Side-chain swaps in a nanobody against a PucR family regulator

The target is a PucR family transcriptional regulator from Acidimicrobiia bacterium, possibly a single domain of it.

Target sequence: MLGGIIEYDERKDGRLLETLRVYFEANCSQQDAADQLFVHHKTVRYRLTRIEELSGLDLSKHEDRINLDLALKVQSVMDVLAAGV

Starting nanobody binder, numbered sequentially like the target: QVKLEESGGGSVQTGGSLRLTCAASGRDSSKADFGWFRQAPGKEREFVSGIHWRGEPLGYADSVKGRFTISRDNAKNTVDLQMNSLKPEDTAIYYCAATQRVRTLVGRRLKHYWGQGTQVTVSS

Predicted structure:
């Protein structure tokens, strides 16, 4: 689910995962996410489109948002465990 | 923590220029992204421009693109906003902001720091 996004961010020095996390924290507001990221709102829109392409999911669908948000939380726990050991 | 202090505000006639400076201090402030926001009387605060900690611009609001330029001097730990071709609608309090990425028990999160603001007034 997140594998293509992680690979893109590593290869392109991108911020797709961060953008997706901030988007969910902003209650799915692209404008509020853009403000928190210090970018134009069209940049957030572009990044979310890339996320949909790389994940195969549709952010307009409630279940897909839940699945992506859950995947983000699991990834964050995995990252903390790897850093802490 | 990051502390921010804006300077360079003032009054100018339409078509004029001003340069705002945001001085940052505090631990790890050299790896923070920076942004400029503005708030006109009776309006919501709006994004103006942002800059990556490496120095690349992150973007400009449509209303200022081509007239404003954001830049960063890592040696001085300052971020500038060069404002050219100013219009009366640019009149606002301009705020410097910074992001710091902090690690929490649930992963990395953004923490935001704000300056106190500097007034820019553009007269007809």
């Amino acid at each position: 689910m997140l594998g293509g996004i992680i690979e893109y961010d590593e290869r392109k020095d991108g911020r797709l995962l961060e953008t997706l996390r901030v988007y969910f924290e902003a209650n799915c507001s692209q404008q509020d996410a853009a403000d928190q990221l210090f970018v134009h709102h069209k940049t957030v829109r572009y990044r979310l489109t890339r996320i949909e392409e790389l994940s195969g999911l549709d952010l307009s669908k409630h279940e897909d948002r839940i699945n992506l948000d859950l995947a983000l939380k699991v990834q964050s726990v995995m990252d903390v465990l790897a850093a802490g050991v | 923590q990051v502390k921010l202090e804006e300077s360079g505000g003032g009054s100018v006639q339409t078509g004029g220029s001003l340069r705002l400076t945001c001085a940052a201090s505090g631990r790890d402030s050299s790896k923070a992204d920076f942004g400029w926001f503005r708030q006109a009387p009776g309006k919501e605060r709006e994004f103006v421009s942002g800059i990556h900690w490496r120095g690349e611009p992150l973007g400009y609001a449509d209303s200022v693109k081509g007239r404003f330029t954001i830049s960063r001097d890592n040696a001085k730990n300052t971020v500038d906003l060069q404002m050219n071709s100013l219009k009366p609608e640019d009149t606002a309090i301009y705020y410097c902001a910074a992001t710091q990425r902090v690690r929490t028990l649930v992963g990395r999160r953004l923490k935001h720091y704000w300056g106190q603001g500097t007034q820019v007034t553009v007269s007809s």

Every structure and outcome here is computed, and none is measured.

Problem: Would P57I, in the binder's CDR2, be a predicted gain or loss for binding?

Solution: A loss. Neither proline nor isoleucine makes lasting contact with the target. Nearby, the salt bridge to target Arg15 passes from binder Asp33 to Glu56, and binder Arg101 is no longer close to that like charge. Removing proline may relax the loop, but these contacts do not clearly explain the loss. The starting design remains the running best.

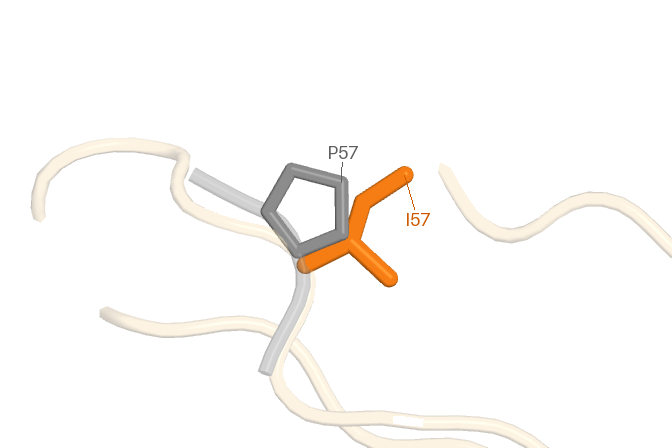
P57I, with no target residue close enough to draw; close-ups show the old side chain in gray, the new in orange and target residues in blue. Dashes in these pictures mark polar contacts in a single prediction; the text goes by what most predictions agree on, which may be fewer bonds.

Problem: Are F34I in CDR1, with L105S and H112Y in CDR3, expected to increase affinity?

Solution: No, a large decrease is expected, and all are dropped. Binder positions 34 and 105 still only graze target Phe38 and Val80, respectively. Tyr112 keeps histidine's hydrogen bond and packing with target Gln36 but stops packing against Phe38. Binder Leu110 gains contact with target Glu18, while binder Val106 loses its backbone hydrogen bond to target Ser76. The lost contacts may matter, but no single swap can be blamed.

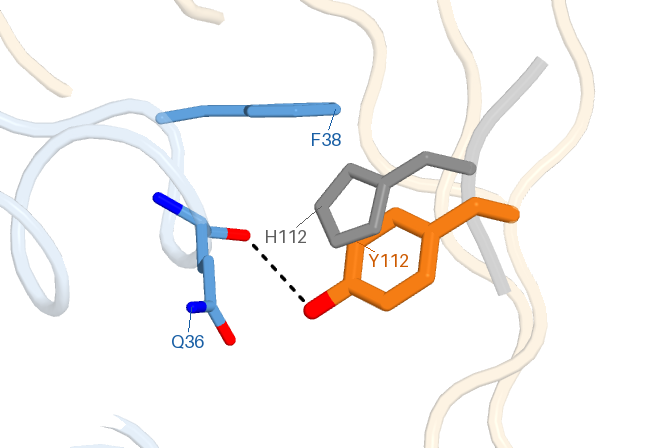
H112Y with target Gln36 and Phe38.

Problem: Could G35W, L58V and T99L, one in each CDR, give the binder a tighter predicted hold?

Solution: No, a far looser one, and the running best stands. Binder Gly35 lies at the edge of target Phe38, Thr99 rests against that ring, and Leu58 covers both it and target Val39. The candidate has no reliable placement, so its contacts are unknown. Tryptophan and leucine may crowd the ring, while the shorter valine may cover it less well.

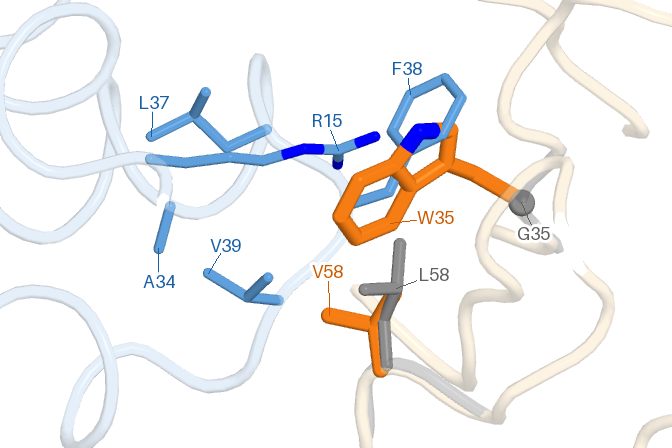
L58V and G35W laid onto the earlier pose, with target Arg15, Ala34, Leu37, Phe38 and Val39.

Problem: Does R103L, in CDR3, make the modelled association less stable?

Solution: No, it becomes more stable, and this candidate is the new running best. Binder Arg103 has no consistent partner, whereas leucine lightly meets target Asp79, Val80 and Ala83. A compact nonpolar side chain plausibly suits this partly hydrophobic helix surface. Binder Arg108 also gains a salt bridge to target Asp79, although binder Val106 loses its backbone hydrogen bond to target Ser76.

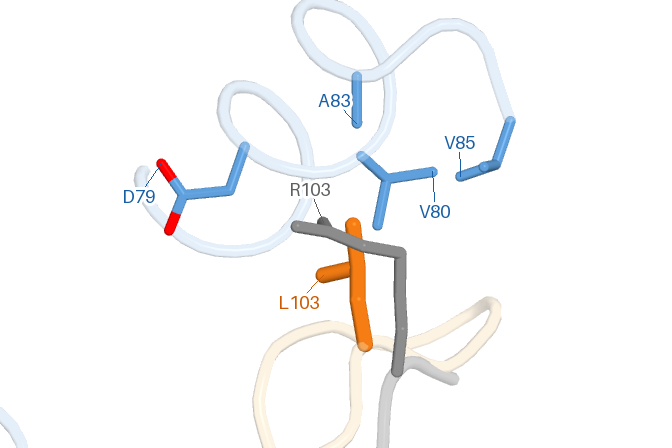
R103L with target Asp79, Val80, Ala83 and Val85.

Problem: Are R54Y in CDR2, with L103F and R108K in CDR3, bad news for predicted binding?

Solution: Yes, it suffers badly, and none is kept. Neutral Tyr54 gives up arginine's salt bridge to target Asp13, and Phe103 loses leucine's light contact with the helix. Lys108 merely brushes target Arg21, without arginine's backbone hydrogen bond there or its salt bridge to target Asp79. Keeping a positive charge does not ensure the same contacts, perhaps because lysine is shorter and has fewer hydrogen-bond donors. The swaps' separate costs are unknown.

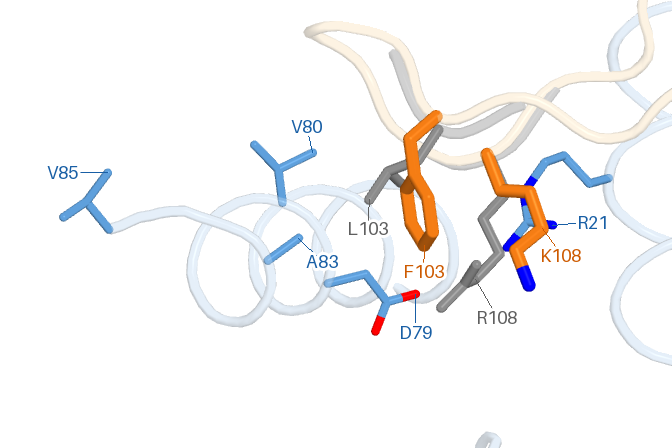
R108K and L103F with target Arg21, Asp79, Val80, Ala83 and Val85.

Problem: Would L58Q, L103P and H112P together be a predicted gain or loss?

Solution: A large loss, leaving the running best unchanged. Polar Gln58 keeps leucine's packing with target Val39 but not Phe38. Both prolines lose their predecessors' contacts, including His112's hold on target Gln36 and Phe38. Proline restricts the backbone and may reshape CDR3. Among other shifts, the bridge from binder Arg108 to target Asp79 disappears, and the return of the bond from binder Val106 to target Ser76 does not rescue the candidate.

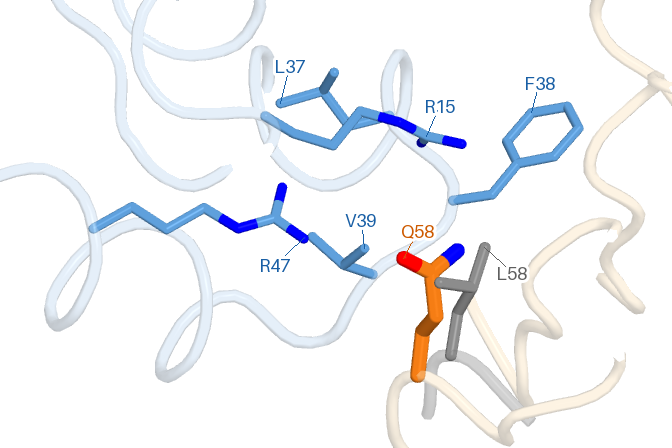
L58Q with target Arg15, Leu37, Phe38, Val39 and Arg47.

Problem: Is G50Y, in CDR2, expected to increase affinity?

Solution: No, a large decrease is expected, so glycine stays. Binder Gly50 just reaches target Phe38, and with tyrosine there the complex cannot be modelled with confidence. This swap is made alone, so the cost is its own. Glycine probably leaves room for the target's ring, room that tyrosine would fill.

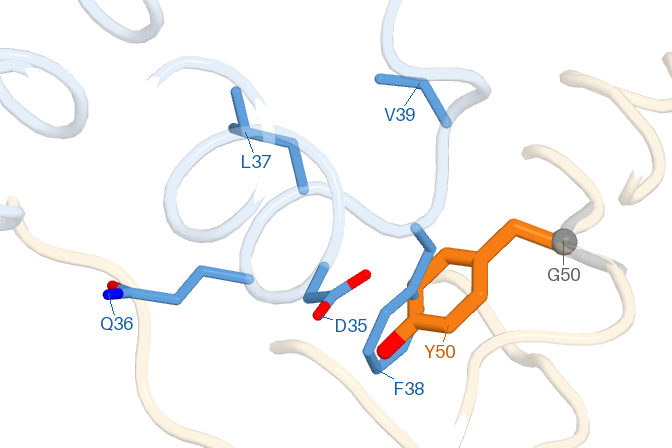
G50Y laid onto the earlier pose, with target Asp35, Gln36, Leu37, Phe38 and Val39.

Problem: Could T104D and L105G, in CDR3, give a tighter predicted hold?

Solution: Yes, a tighter hold, and both join the running best. Before and after, these positions only skim the target around Val80 and Val85. Their neighbours change more: binder Leu103 now packs against target Asp79 and Val80, and binder Arg108 against target Arg21. Binder Arg109 loses both its salt bridge to target Glu25 and its closeness to the like-charged Arg21. Aspartate and glycine both suit turns, so the pair may help the loop settle against the helix.

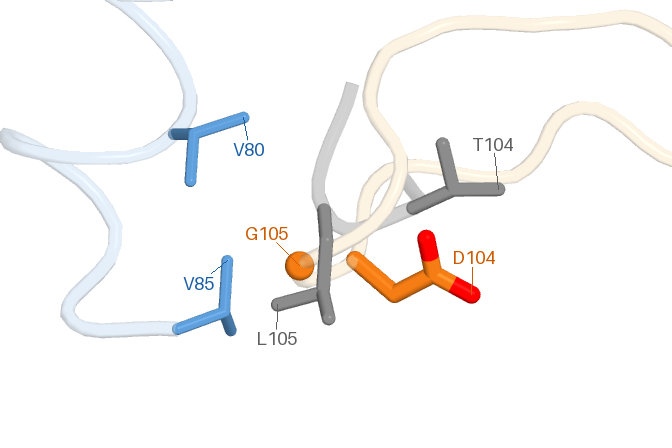
L105G and T104D with target Val80 and Val85.

Problem: Do G35W in CDR1 and L110W in CDR3 make the modelled association less stable?

Solution: Yes, much less stable, and both are discarded. Binder Gly35 borders target Phe38, and Leu110 makes hydrophobic contact with target Val22. With the tryptophans, no dependable arrangement emerges. G35W has now appeared twice with this result, which suggests crowding, though either large ring could be responsible here.

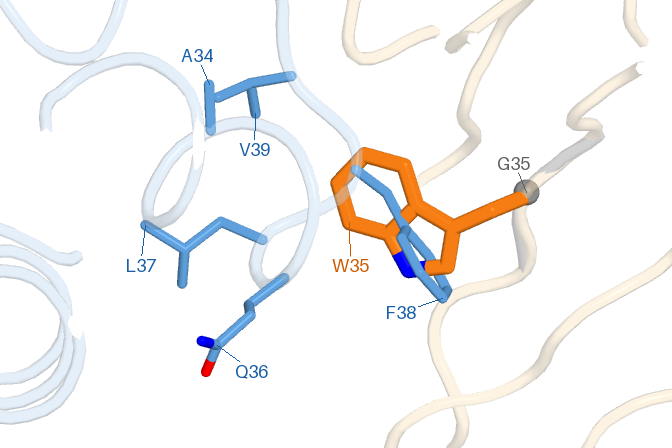
G35W laid onto the earlier pose, with target Ala34, Gln36, Leu37, Phe38 and Val39.

Problem: Are F34L in CDR1, with A97E and R101K in CDR3, bad news for predicted binding?

Solution: Yes, it suffers greatly, and the running best stays. The binder docks differently, with none of these positions in lasting contact. Previously, binder Phe34 grazed target Phe38, Ala97 packed against it, and Arg101 formed a salt bridge to target Glu18. Burying glutamate's charge beside an aromatic ring is a plausible cause, but the other swaps may contribute.

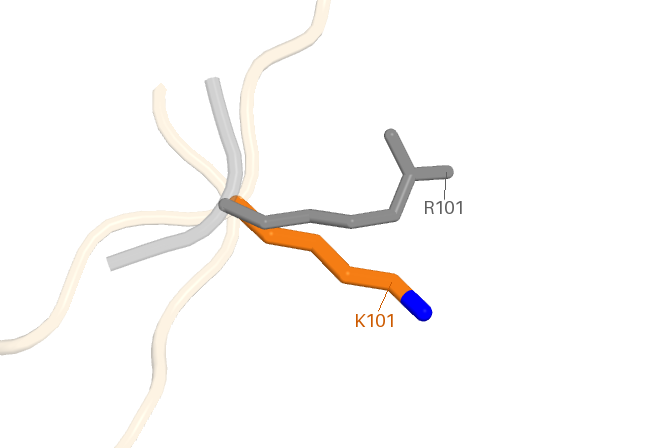
R101K, with the old binder laid onto the new pose and no target residue close enough to draw.

Problem: Would G105V and H112T, in CDR3, be a predicted gain or loss?

Solution: Neither one, and they are not carried forward. Binder Val105 skims target Val80 and Val85 as glycine does. The shorter Thr112 loses histidine's hydrogen bond and packing with target Gln36 and only brushes Phe38. The contacts do not explain why this costs so little. Unless valine compensates, His112 is less essential than it looks.

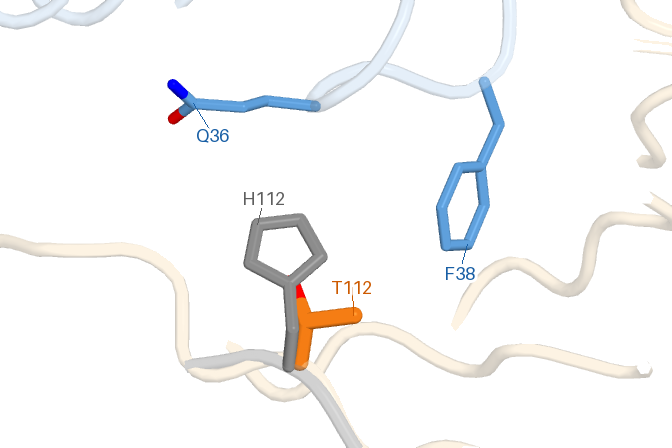
H112T with target Gln36 and Phe38.

Problem: Is F34I alone expected to increase affinity?

Solution: No, little change is expected, and the running best keeps Phe34. Either hydrophobic side chain makes only glancing contact with target Phe38. This suggests that the earlier large loss with F34I, L105S and H112Y owes more to the other swaps, although the background differs.

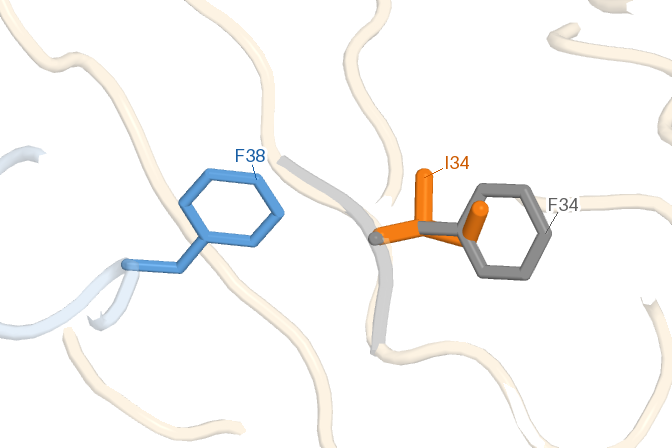
F34I with target Phe38.

Problem: Could G35L in CDR1 and A98G in CDR3 give a tighter predicted hold?

Solution: No, a far looser hold, and neither is kept. Binder Gly35 and Ala98 both lie at the margin of target Phe38, and the candidate finds no convincing position on the target. Leucine may intrude on the ring's space, as suspected for tryptophan, while a new glycine could loosen the base of CDR3.

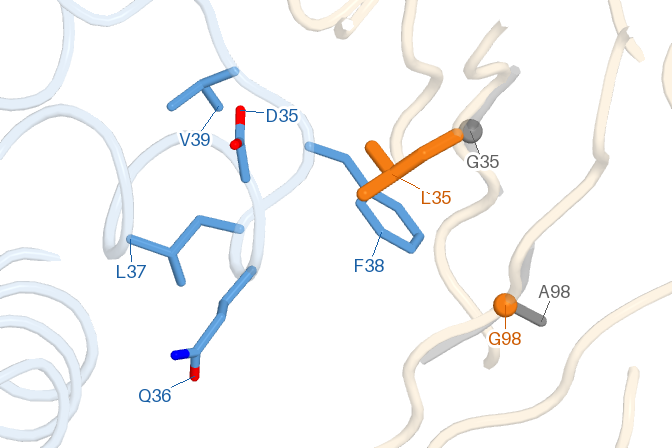
G35L and A98G laid onto the earlier pose, with target Asp35, Gln36, Leu37, Phe38 and Val39.

Problem: Do D33S in CDR1 and G50S in CDR2 make the modelled association less stable?

Solution: Yes, far less stable, so the running best is unchanged. Serine removes the charge that binder Asp33 uses to pair with target Arg15, and it adds a polar side chain where Gly50 borders target Phe38. The resulting placement is too uncertain to read contacts from. Even serine may be too big at position 50, but the lost charge could also account for the result.

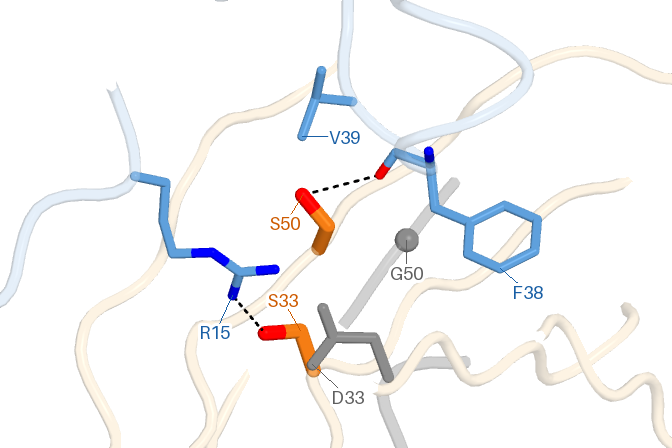
D33S and G50S with target Arg15, Phe38 and Val39.

Problem: Are D104Y and G107T, in CDR3, bad news for predicted binding?

Solution: Yes, it suffers heavily, and both are dropped. Tyr104 loses aspartate's slight contact with target Val80 and Val85. Thr107 brushes target Arg21 and Glu25, where glycine brushes Ser76 and Val80. Binder Leu103 stops packing against target Asp79, and binder Arg108 loses its packing with target Arg21 and its backbone hydrogen bond to Ser76. The bulkier residues seem to unseat the loop.

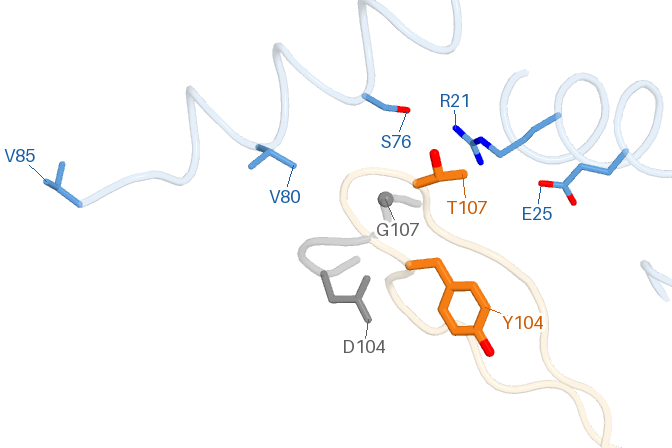
G107T and D104Y with target Arg21, Glu25, Ser76, Val80 and Val85.

Problem: Would A97I, in CDR3, be a predicted gain or loss?

Solution: A loss, so alanine stays. Isoleucine packs against target Phe38 as alanine does, and binder Asp33 also comes to rest against the ring. The contacts alone do not explain the loss. A branched side chain may strain a site that is already snug.

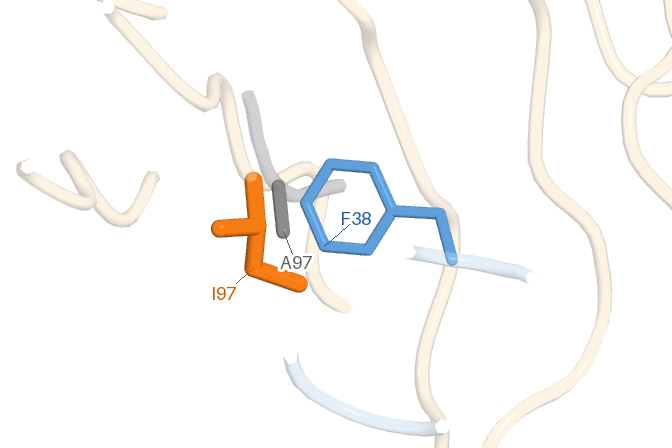
A97I with target Phe38.

Problem: Are F34I, P57I and T99A, one in each CDR, expected to increase affinity?

Solution: Yes, an increase is expected, and the candidate becomes the running best. Binder Ile34 still grazes target Phe38, Ile57 has no lasting partner, and Ala99 packs against Phe38 as threonine did. Binder Asp33 now lies against that ring, and binder Glu56 takes over its salt bridge to target Arg15. Alone, on earlier backgrounds, F34I is neutral and P57I unfavorable despite the same handover. The smaller, nonpolar Ala99 may therefore fit the ring better, but it is never tried alone and the swaps may cooperate.

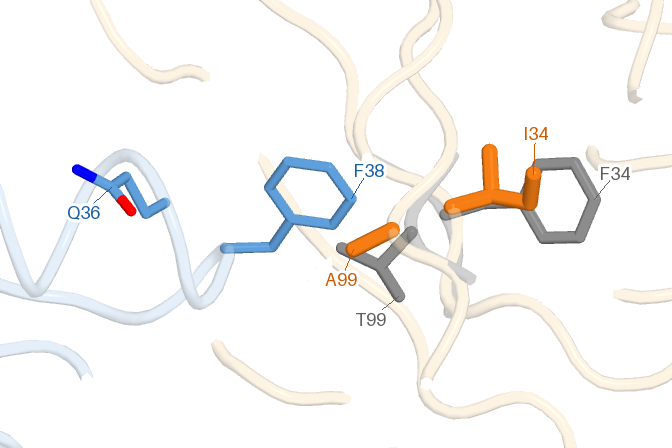
T99A and F34I with target Gln36 and Phe38.

The overall best carries F34I, P57I, T99A, R103L, T104D and L105G. It is predicted to bind far better than the starting design, and its interface is modelled with confidence.

Final sequence: QVKLEESGGGSVQTGGSLRLTCAASGRDSSKADIGWFRQAPGKEREFVSGIHWRGEILGYADSVKGRFTISRDNAKNTVDLQMNSLKPEDTAIYYCAAAQRVLDGVGRRLKHYWGQGTQVTVSS

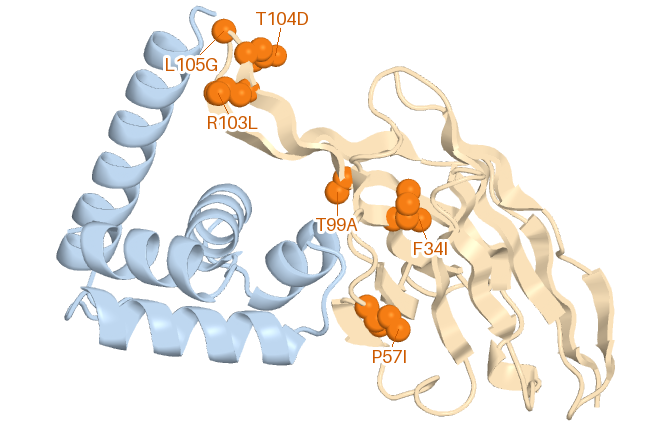
The final complex, with the target pale blue, the binder pale orange and side chains that differ from the start as orange spheres.

The predictions favor a close-fitting pocket around target Phe38. Binder Phe37, Phe47 and Leu58 supply large hydrophobic side chains, Asp33 and His112 add packing, and the small Ala97, Ala99, Gly35 and Gly50 appear to leave room for the ring. They also favor CDR3 lying along the target's helices, with Leu103 against target Asp79 and Val80, Leu110 against target Val22, and Asp104 and Gly107 in the loop between them, where position 105 appears to accept glycine or valine.

Around these patches, the favored design matches polar partners: binder Glu56 with target Arg15, Arg101 with target Glu18, Arg108 with target Asp79 and Ser76, and Asp62 with target His40. The predictions most directly warn against added bulk at binder positions 50 and 97. With less certainty, since the swaps come in groups, they also discourage bulk at 35, buried charge beside target Phe38, prolines at 103 and 112, and lysine in place of the bridging arginines.